Shaping a nanobody against a MerR family transcriptional regulator

Target, a MerR family transcriptional regulator from Actinomycetes: MAQTLGVRPRSRSTGYDHRVTAEVLHIGEVARRTGLSVHTLRLYERAGLLAGEVRRDDAGRRVYSAWDVEWLGNCVKFRASGMPLAVISRLARLVREGTGNEAERLEVLREHQRRVTERLAQLRDCLDLIDGKVAAYERHLAADGTGEPWQRQPGPDQTLKRNSTTSPSRMT

Starting binder, a nanobody of 114 residues: QVQLVESGGGLVQAGGSLRLSCAASGSASDLELIGWYRQAPGKQRELVAAILVTGITDYADSVKGRFTLSRDNAKNTVYLQMNSLKPEDTAVYYCNVIEPPGYWGQGTQVTVSS

The two are predicted to dock like this:
């Protein structure tokens, strides 16, 4: 993961991967693999979000590698975790520039790590509250054993004090 | 939570123009990529134009050169200028965030008469 984000791989294979990773992909297949629309892929290219150069074949069609698909998959995750497109574009540019700027890439990633960590802490606090309420309702239902919410009692007929008959058609 | 409200549809003669508006609310990162879709009766909803927060756009081939998408980030509003309208452009038009789409609104009807 981190190597895909920070370094465009060279073609040093382990014997079973480089022939597979040499696959040439067109934009329709990239869209299927990443879950991105063709429109989004074109927008990402124009906005500088791709970390490699997009080549074209003799027919003028965009050509992608397996590495490009992996990079785009990382972009989807960065977006889902709230990384702004401008920040992704900066990271992509640093990768395209080649080796030597790893400290800058780390800085970008650390800032996003901080933001995600803060969001996780906020969600944990919310989950702690929810866990407490779930436990309270579970205790209530186990004690009463029924489908009525325990927080609504106290009487058998609290909503209708007024009073009266209890005919359903009489409504209230 | 992202909310998007479409407006500006109507009836227009072929060759005419309409401008649709999409008023959006939500976090800034959720609104970075917005698109216009359309759905004609009996057809699937299709993305016809998309715009990044930077103003960079992409269009379906069927509308290139006739539709122009723009945005005003201060107002969180996206505009679709539709020129040289054809009867084939008749549809309900929707705006939404794209990757992935949020909830669909009611849309705004565009009807192009011959």
């Amino acid at each position: 993961m981190a190597q895909t984000l920070g370094v465009r791989p060279r073609s040093r294979s382990t014997g079973y991967d480089h022939r597979v990773t040499a696959e040439v992909l067109h934009i329709g297949e990239v869209a299927r693999r990443t879950g991105l629309s063709v429109h989004t892929l074109r927008l990402y290219e124009r906005a500088g979000l791709l970390a490699g150069e997009v080549r074209r074949d003799d027919a003028g069609r965009r050509v992608y590698s397996a590495w490009d698909v992996e990079w785009l998959g990382n972009c989807v995750k960065f977006r889902a975790s709230g990384m702004p497109l401008a920040v992704i574009s900066r990271l992509a540019r640093l990768v395209r520039e080649g080796t030597g700027n790893e400290a800058e890439r780390l800085e970008v990633l650390r800032e996003h790590q901080r933001r995600v960590t803060e969001r996780l802490a906020q969600l944990r606090d919310c989950l702690d509250l929810i866990d407490g309420k779930v436990a309270a309702y579970e205790r209530h239902l186990a004690a009463d054993g029924t489908g009525e919410p325990w927080q609504r009692q106290p009487g058998p007929d609290q909503t209708l004090k007024r009073n009266s008959t209890t005919s359903p058609s009489r409504m209230t | 939570q992202v909310q998007l409200v479409e407006s500006g549809g109507g009836l227009v003669q072929a060759g005419g123009s309409l401008r649709l508006s999409c008023a959006a609310s939500g976090s800034a990162s959720d609104l970075e990529l917005i698109g216009w879709y359309r759905q004609a009766p009996g057809k699937q909803r299709e993305l016809v134009a998309a715009i990044l927060v930077t103003g960079i756009t992409d269009y379906a081939d069927s509308v290139k050169g006739r539709f122009t998408l723009s945005r005003d980030n201060a107002k969180n509003t996206v505009y679709l200028q539709m020129n040289s309208l054809k009867p084939e452009d008749t549809a309900v038009y929707y705006c939404n965030v794209i990757e992935p789409p949020g909830y669909w609104g009611q849309g705004t009807q565009v009807t192009v008469s011959s």

The site on the target comprised a helix bearing H39, T40, R42, L43, Y44, R46 and A47, and a second stretch running from R79 through a loop (G82, M83, P84) to L85. Numbering is sequential along each chain and follows no antibody scheme. All structures and binding outcomes here were computed, not measured. Each variant was made from the best design so far, the incumbent, and all substitutions were in the binder.

The first substitution was D58Q, in CDR2. The aspartate formed a salt bridge with target R42, hydrogen-bonded to H39 and lay against L43. Given D58Q, the variant was expected to fall short of the incumbent in binding. Glutamine still touched these residues but made neither the salt bridge nor the hydrogen bond, which suggested that the carboxylate mattered. Elsewhere, binder L33 met target L43, and binder L47 left target H39.

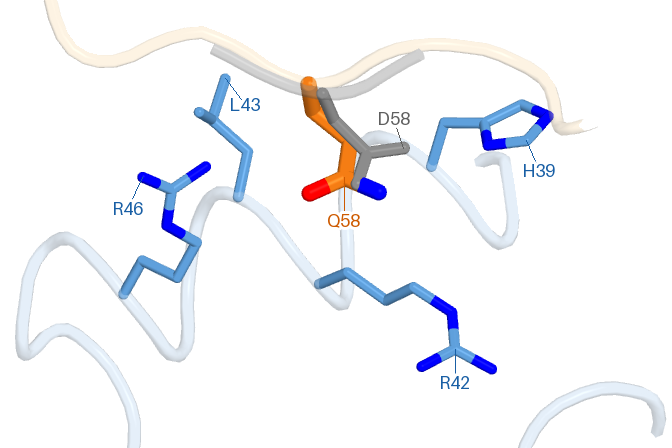
D58Q, with the old side chain in gray, the new one in orange, and target H39, R42, L43 and R46 in blue. Each close-up shows one of several predicted models, with close polar atoms joined by dashes; a bond that most other predictions lack is treated as absent in the text.

D58G+Y59F removed the same aspartate side chain and took the hydroxyl from its neighbor, which only grazed target H39 and R42. With this pair, predicted affinity fell sharply. No reliable bound structure emerged, and this variant alone could not separate the two effects.

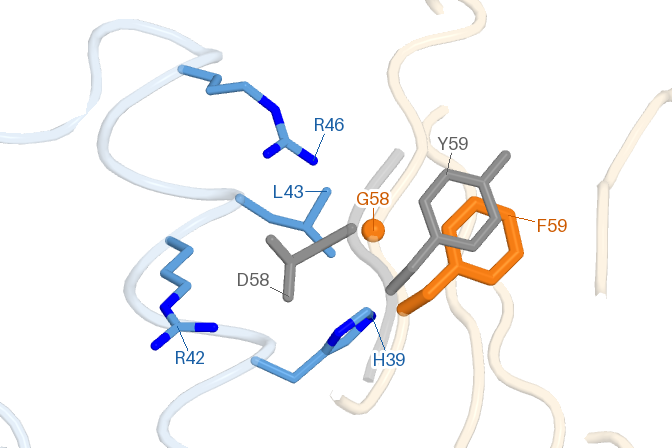
D58G+Y59F beside target H39, R42, L43 and R46.

I56W enlarged a CDR2 residue nestled against target L43, R46 and A47. Modelled binding was far weaker than the incumbent's. The binder could not be placed with confidence, perhaps because the indole ring was too large for the space isoleucine had filled.

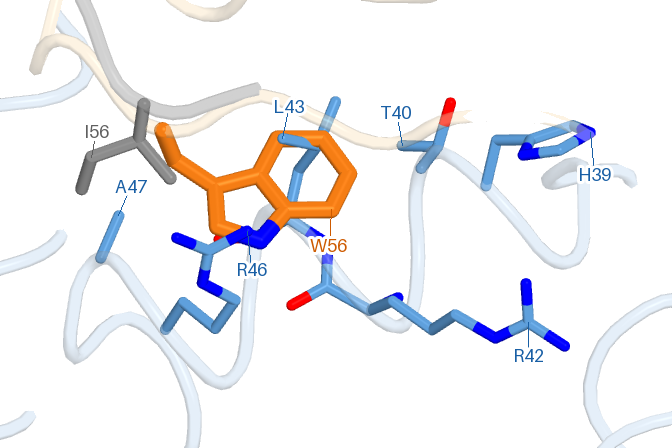
I56W laid onto the earlier design's pose, with target H39, T40, R42, L43, R46 and A47.

D58G on its own deleted the side chain that engaged target H39, R42 and L43. The computed change in binding was a large decrease. No dependable complex was found, so the glycine was damaging even without Y59F. It probably cost more than glutamine because it gave up packing as well as charge, and may have loosened the backbone.

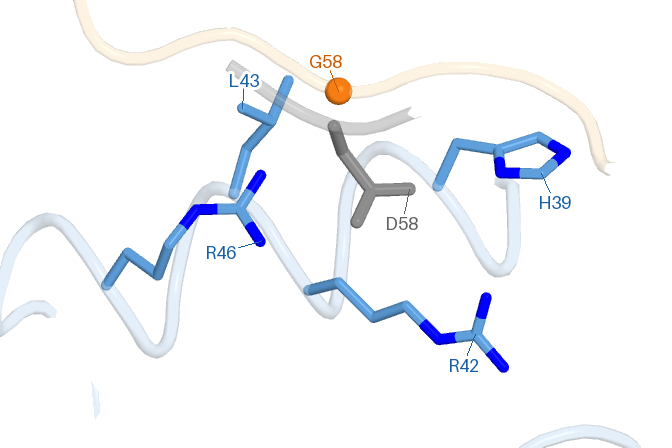
D58G with target H39, R42, L43 and R46.

E32M changed a CDR1 glutamate that paired with target R79, rested on P84 and L85, and hydrogen-bonded to the L85 backbone. Its predicted consequence was much poorer binding. The binder's position became uncertain. Methionine has similar reach but no carboxylate, so the loss of the polar interactions was the likely cause.

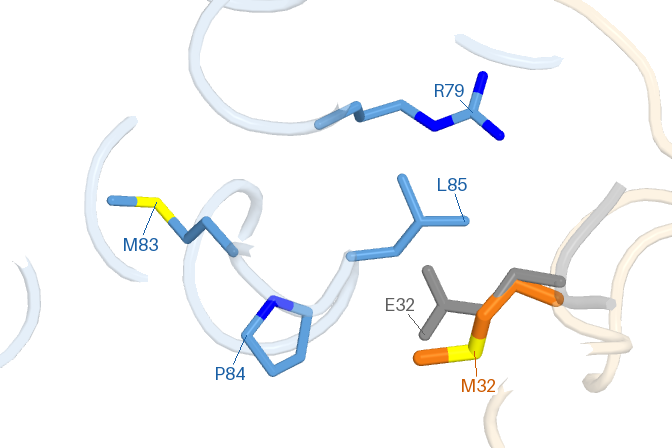
E32M with target R79, M83, P84 and L85.

E32Y+E99W put aromatic rings in place of that glutamate and another in CDR3, which hydrogen-bonded to target S37 and T40 and touched L36. Once both were introduced, binding was expected to weaken greatly. There was no trustworthy structure to inspect. Lost charge or added bulk at either position could have been responsible.

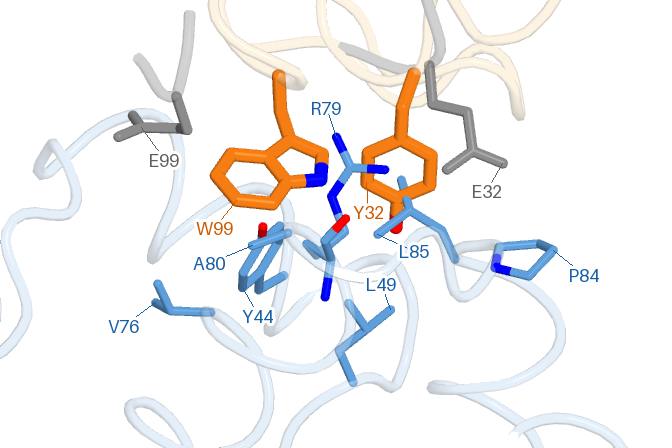
E32Y+E99W laid onto the earlier design's pose, with target residues including Y44, R79, P84 and L85.

L33R+L52F replaced two leucines: L33 in CDR1 lightly brushed target T40, L43 and R79, while L52 in CDR2 leaned on target L43. This variant was predicted to fall far short of the incumbent. Its binding mode was unresolved. A positive charge near target R79 might have been repelled, or the phenyl ring might have crowded target L43.

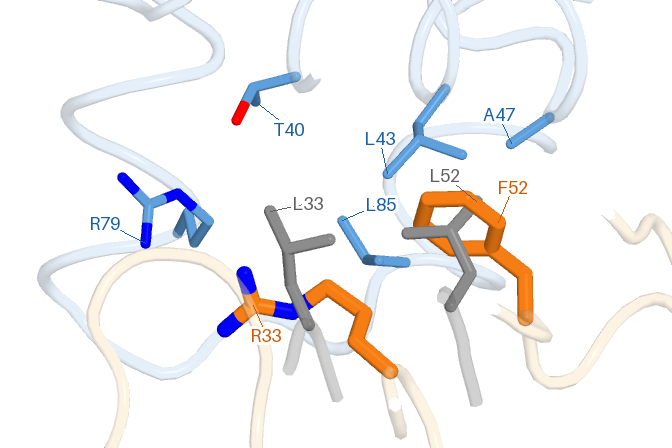
L33R+L52F with target T40, L43, A47, R79 and L85.

L52V shortened the CDR2 leucine that leaned on target L43. With it, predicted affinity rose, and the variant became the incumbent. Valine kept that contact, while binder L33 now settled against target L43 and L85. Binder E99 left target L36 and T40 and hydrogen-bonded to Y44. The smaller side chain plausibly let the neighboring hydrophobic surfaces fit more closely.

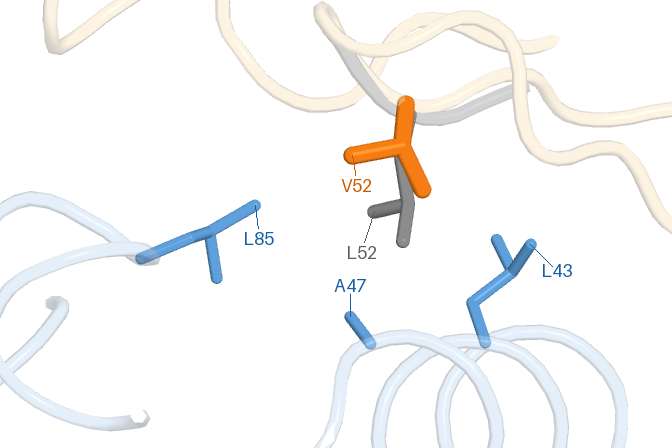
L52V with target L43, A47 and L85.

A50L+D58K, made with L52V in place, enlarged a CDR2 alanine at the fringe of target L43 and reversed the charge facing target R42. Computed binding was far below the incumbent's. No convincing complex was obtained. Lysine may have been repelled by target R42 and R46, and leucine may have lacked room, but neither was tested alone.

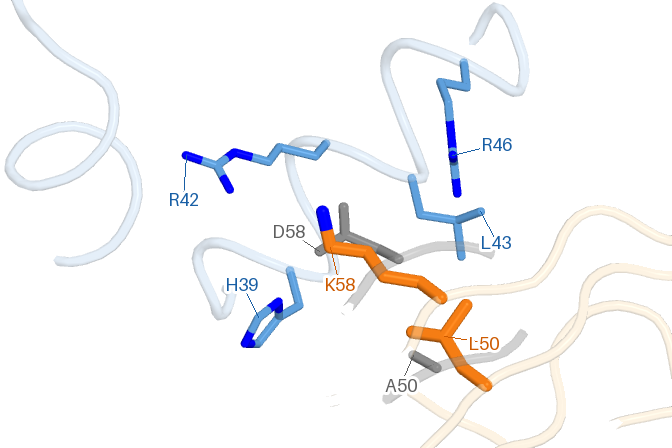
A50L+D58K with target H39, R42, L43 and R46.

Y59Q replaced the CDR2 tyrosine that only skimmed target H39 and R42. The result was a large decrease in predicted binding. Glutamine stayed marginally in touch with R42, while binder L33 lost target L85 and binder E99 lost its packing against target R79. The local contacts did not explain so large an effect, though the ring may have supported the nanobody's own structure.

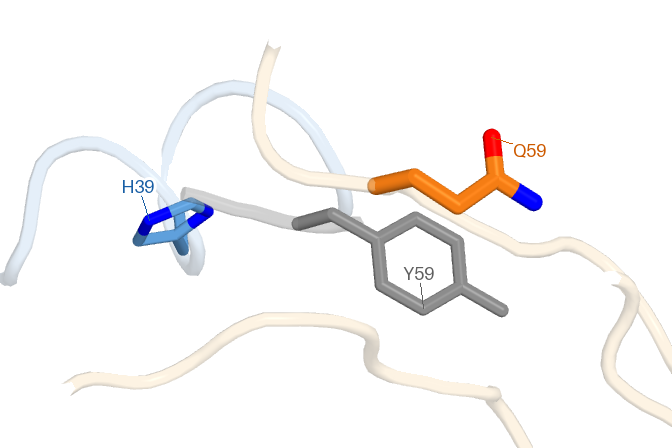
Y59Q with target H39.

T57I altered a CDR2 residue that hydrogen-bonded to target R46 through its backbone. Modelled binding worsened greatly. The binder had no well-defined placement. A backbone bond need not depend on the side chain, so the contacts gave no clear reason, although the loss of threonine's hydroxyl was a candidate.

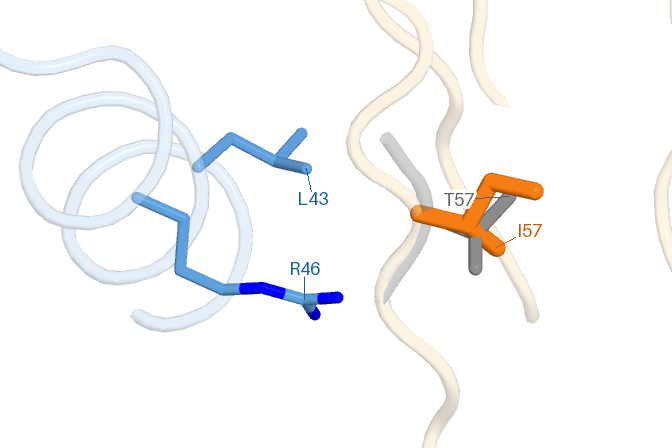
T57I laid onto the earlier design's pose, with target L43 and R46.

D58E lengthened by one methylene the acid that paired with target R42 and touched L43. With glutamate introduced, binding was expected to weaken. It lay against target H39, R42 and L43 but formed no salt bridge. Binder E99 moved from target R79, where it had made a salt bridge, back to L36 and T40, and binder L33 lost target L85. Apparently the charge also had to sit at a suitable distance from the backbone.

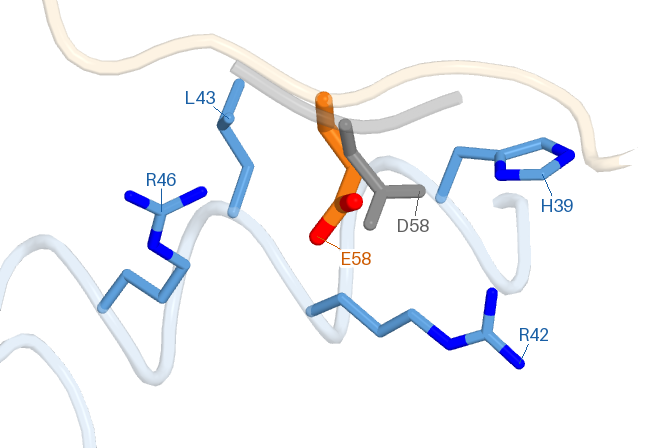
D58E with target H39, R42, L43 and R46.

D58Y put an aromatic ring at the same position beside target R42 and L43. The variant was predicted to trail the incumbent by a wide margin. No reliable arrangement was found, probably because tyrosine both removed the charge and added bulk.

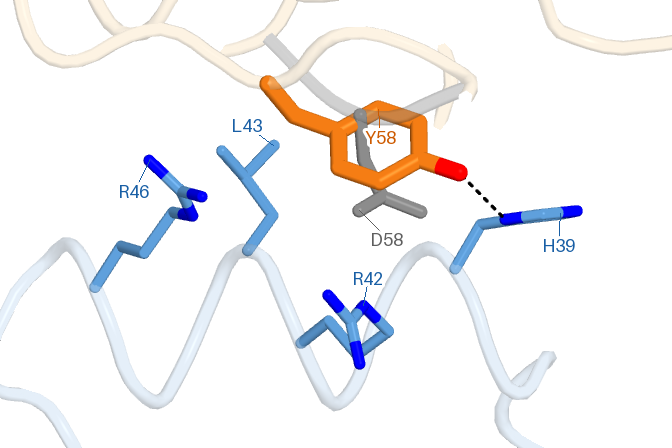
D58Y with target H39, R42, L43 and R46.

T54S+P100K changed one residue in CDR2 and one in CDR3, neither in lasting contact with the target. Predicted affinity rose, and both substitutions joined L52V in the incumbent. The new residues also stayed clear of the target, and binder D58 lost its contact with target L43, so the contacts did not account for the gain. Replacing proline might have relaxed CDR3, but neither substitution could be credited alone.

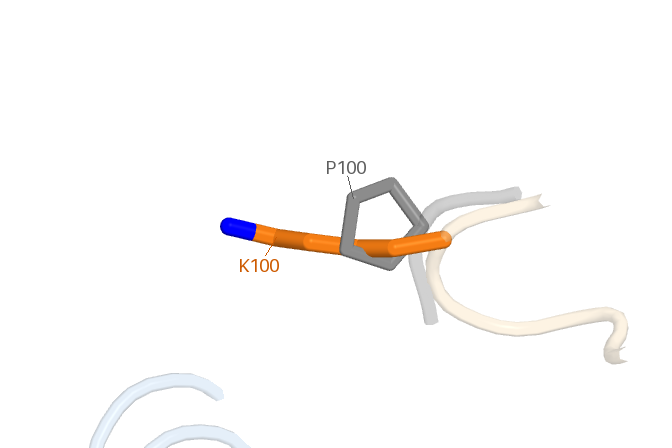
P100K, with no target residue close enough to be drawn.

S29I changed a CDR1 serine that touched target G82 and hydrogen-bonded through its own backbone to target R79. Computed binding was stronger than the incumbent's, and S29I was carried forward. Isoleucine kept both interactions and also reached target P84, whose nonpolar ring likely suited a hydrophobic partner. In addition, binder D58 came against target R46, and binder I98 against target L43.

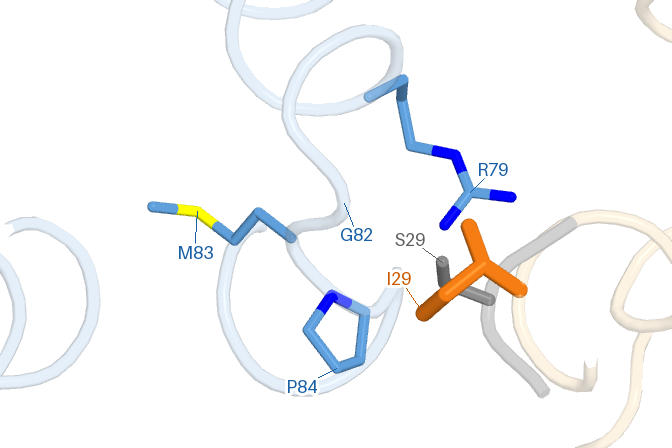
S29I with target R79, G82, M83 and P84.

T57Q replaced the threonine whose backbone bonded to target R46. The predicted change in binding was negligible, and the incumbent stayed. Glutamine preserved the backbone bond, suggesting that another polar side chain could serve and that the hydroxyl itself was dispensable.

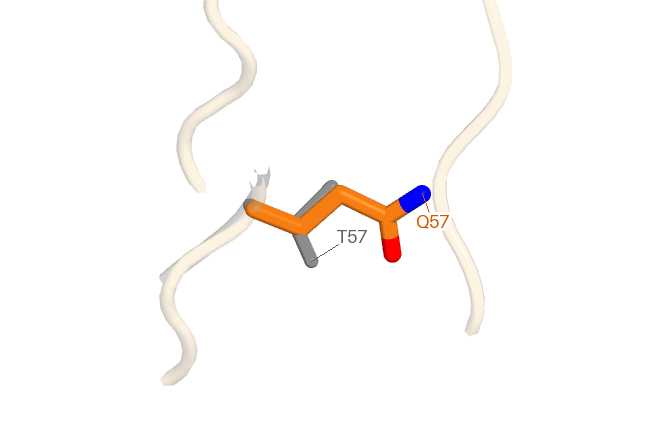
T57Q, with no target residue near enough to be drawn.

T57Y placed a phenol ring at that same position, where the backbone held target R46. Modelled binding worsened severely. The complex could not be confidently defined. Taken with isoleucine and glutamine, this suggested that largely hydrophobic side chains were poorly tolerated here, for reasons the contacts did not reveal.

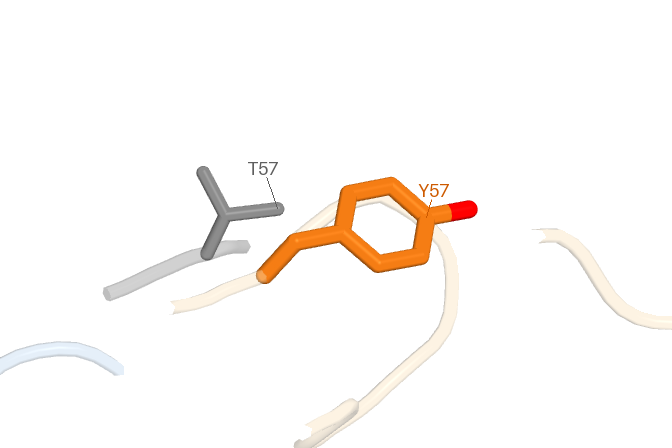
T57Y, with no target residue close enough to be shown.

The best design overall was S29I+L52V+T54S+P100K, predicted to bind far better than the start and with a confidently modelled interface.

Final binder: QVQLVESGGGLVQAGGSLRLSCAASGSAIDLELIGWYRQAPGKQRELVAAIVVSGITDYADSVKGRFTLSRDNAKNTVYLQMNSLKPEDTAVYYCNVIEKPGYWGQGTQVTVSS

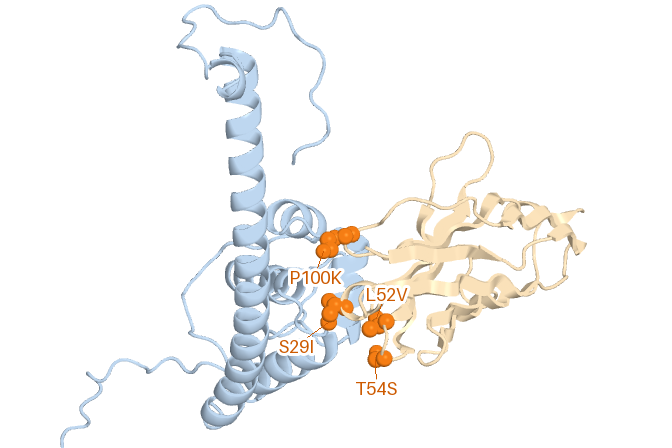
The whole final complex, with the target in pale blue, the binder in pale orange and the side chains that differ from the start as orange spheres.

For this target, the predictions favored acidic groups near its arginines and modest aliphatic side chains over L43, P84 and L85. Binder position 58 preferred aspartate to every alternative tried, although in the final complex it rested against target R46 and no longer showed the R42 salt bridge. Binder E32 and E99 both paired with target R79, and E99 also bonded to target Y44, though only E32 was tested alone. The binder's hydrophobic contacts came from I29, L33, L47, A50, I56 and I98, with valine preferred to leucine at 52. The predictions also favored threonine or glutamine at binder position 57, tyrosine at 59, and S54 with K100 as a pair. They disfavored removing the charge at 32 or 58, lengthening the acid at 58, and placing tryptophan at 56 or a largely hydrophobic side chain at 57.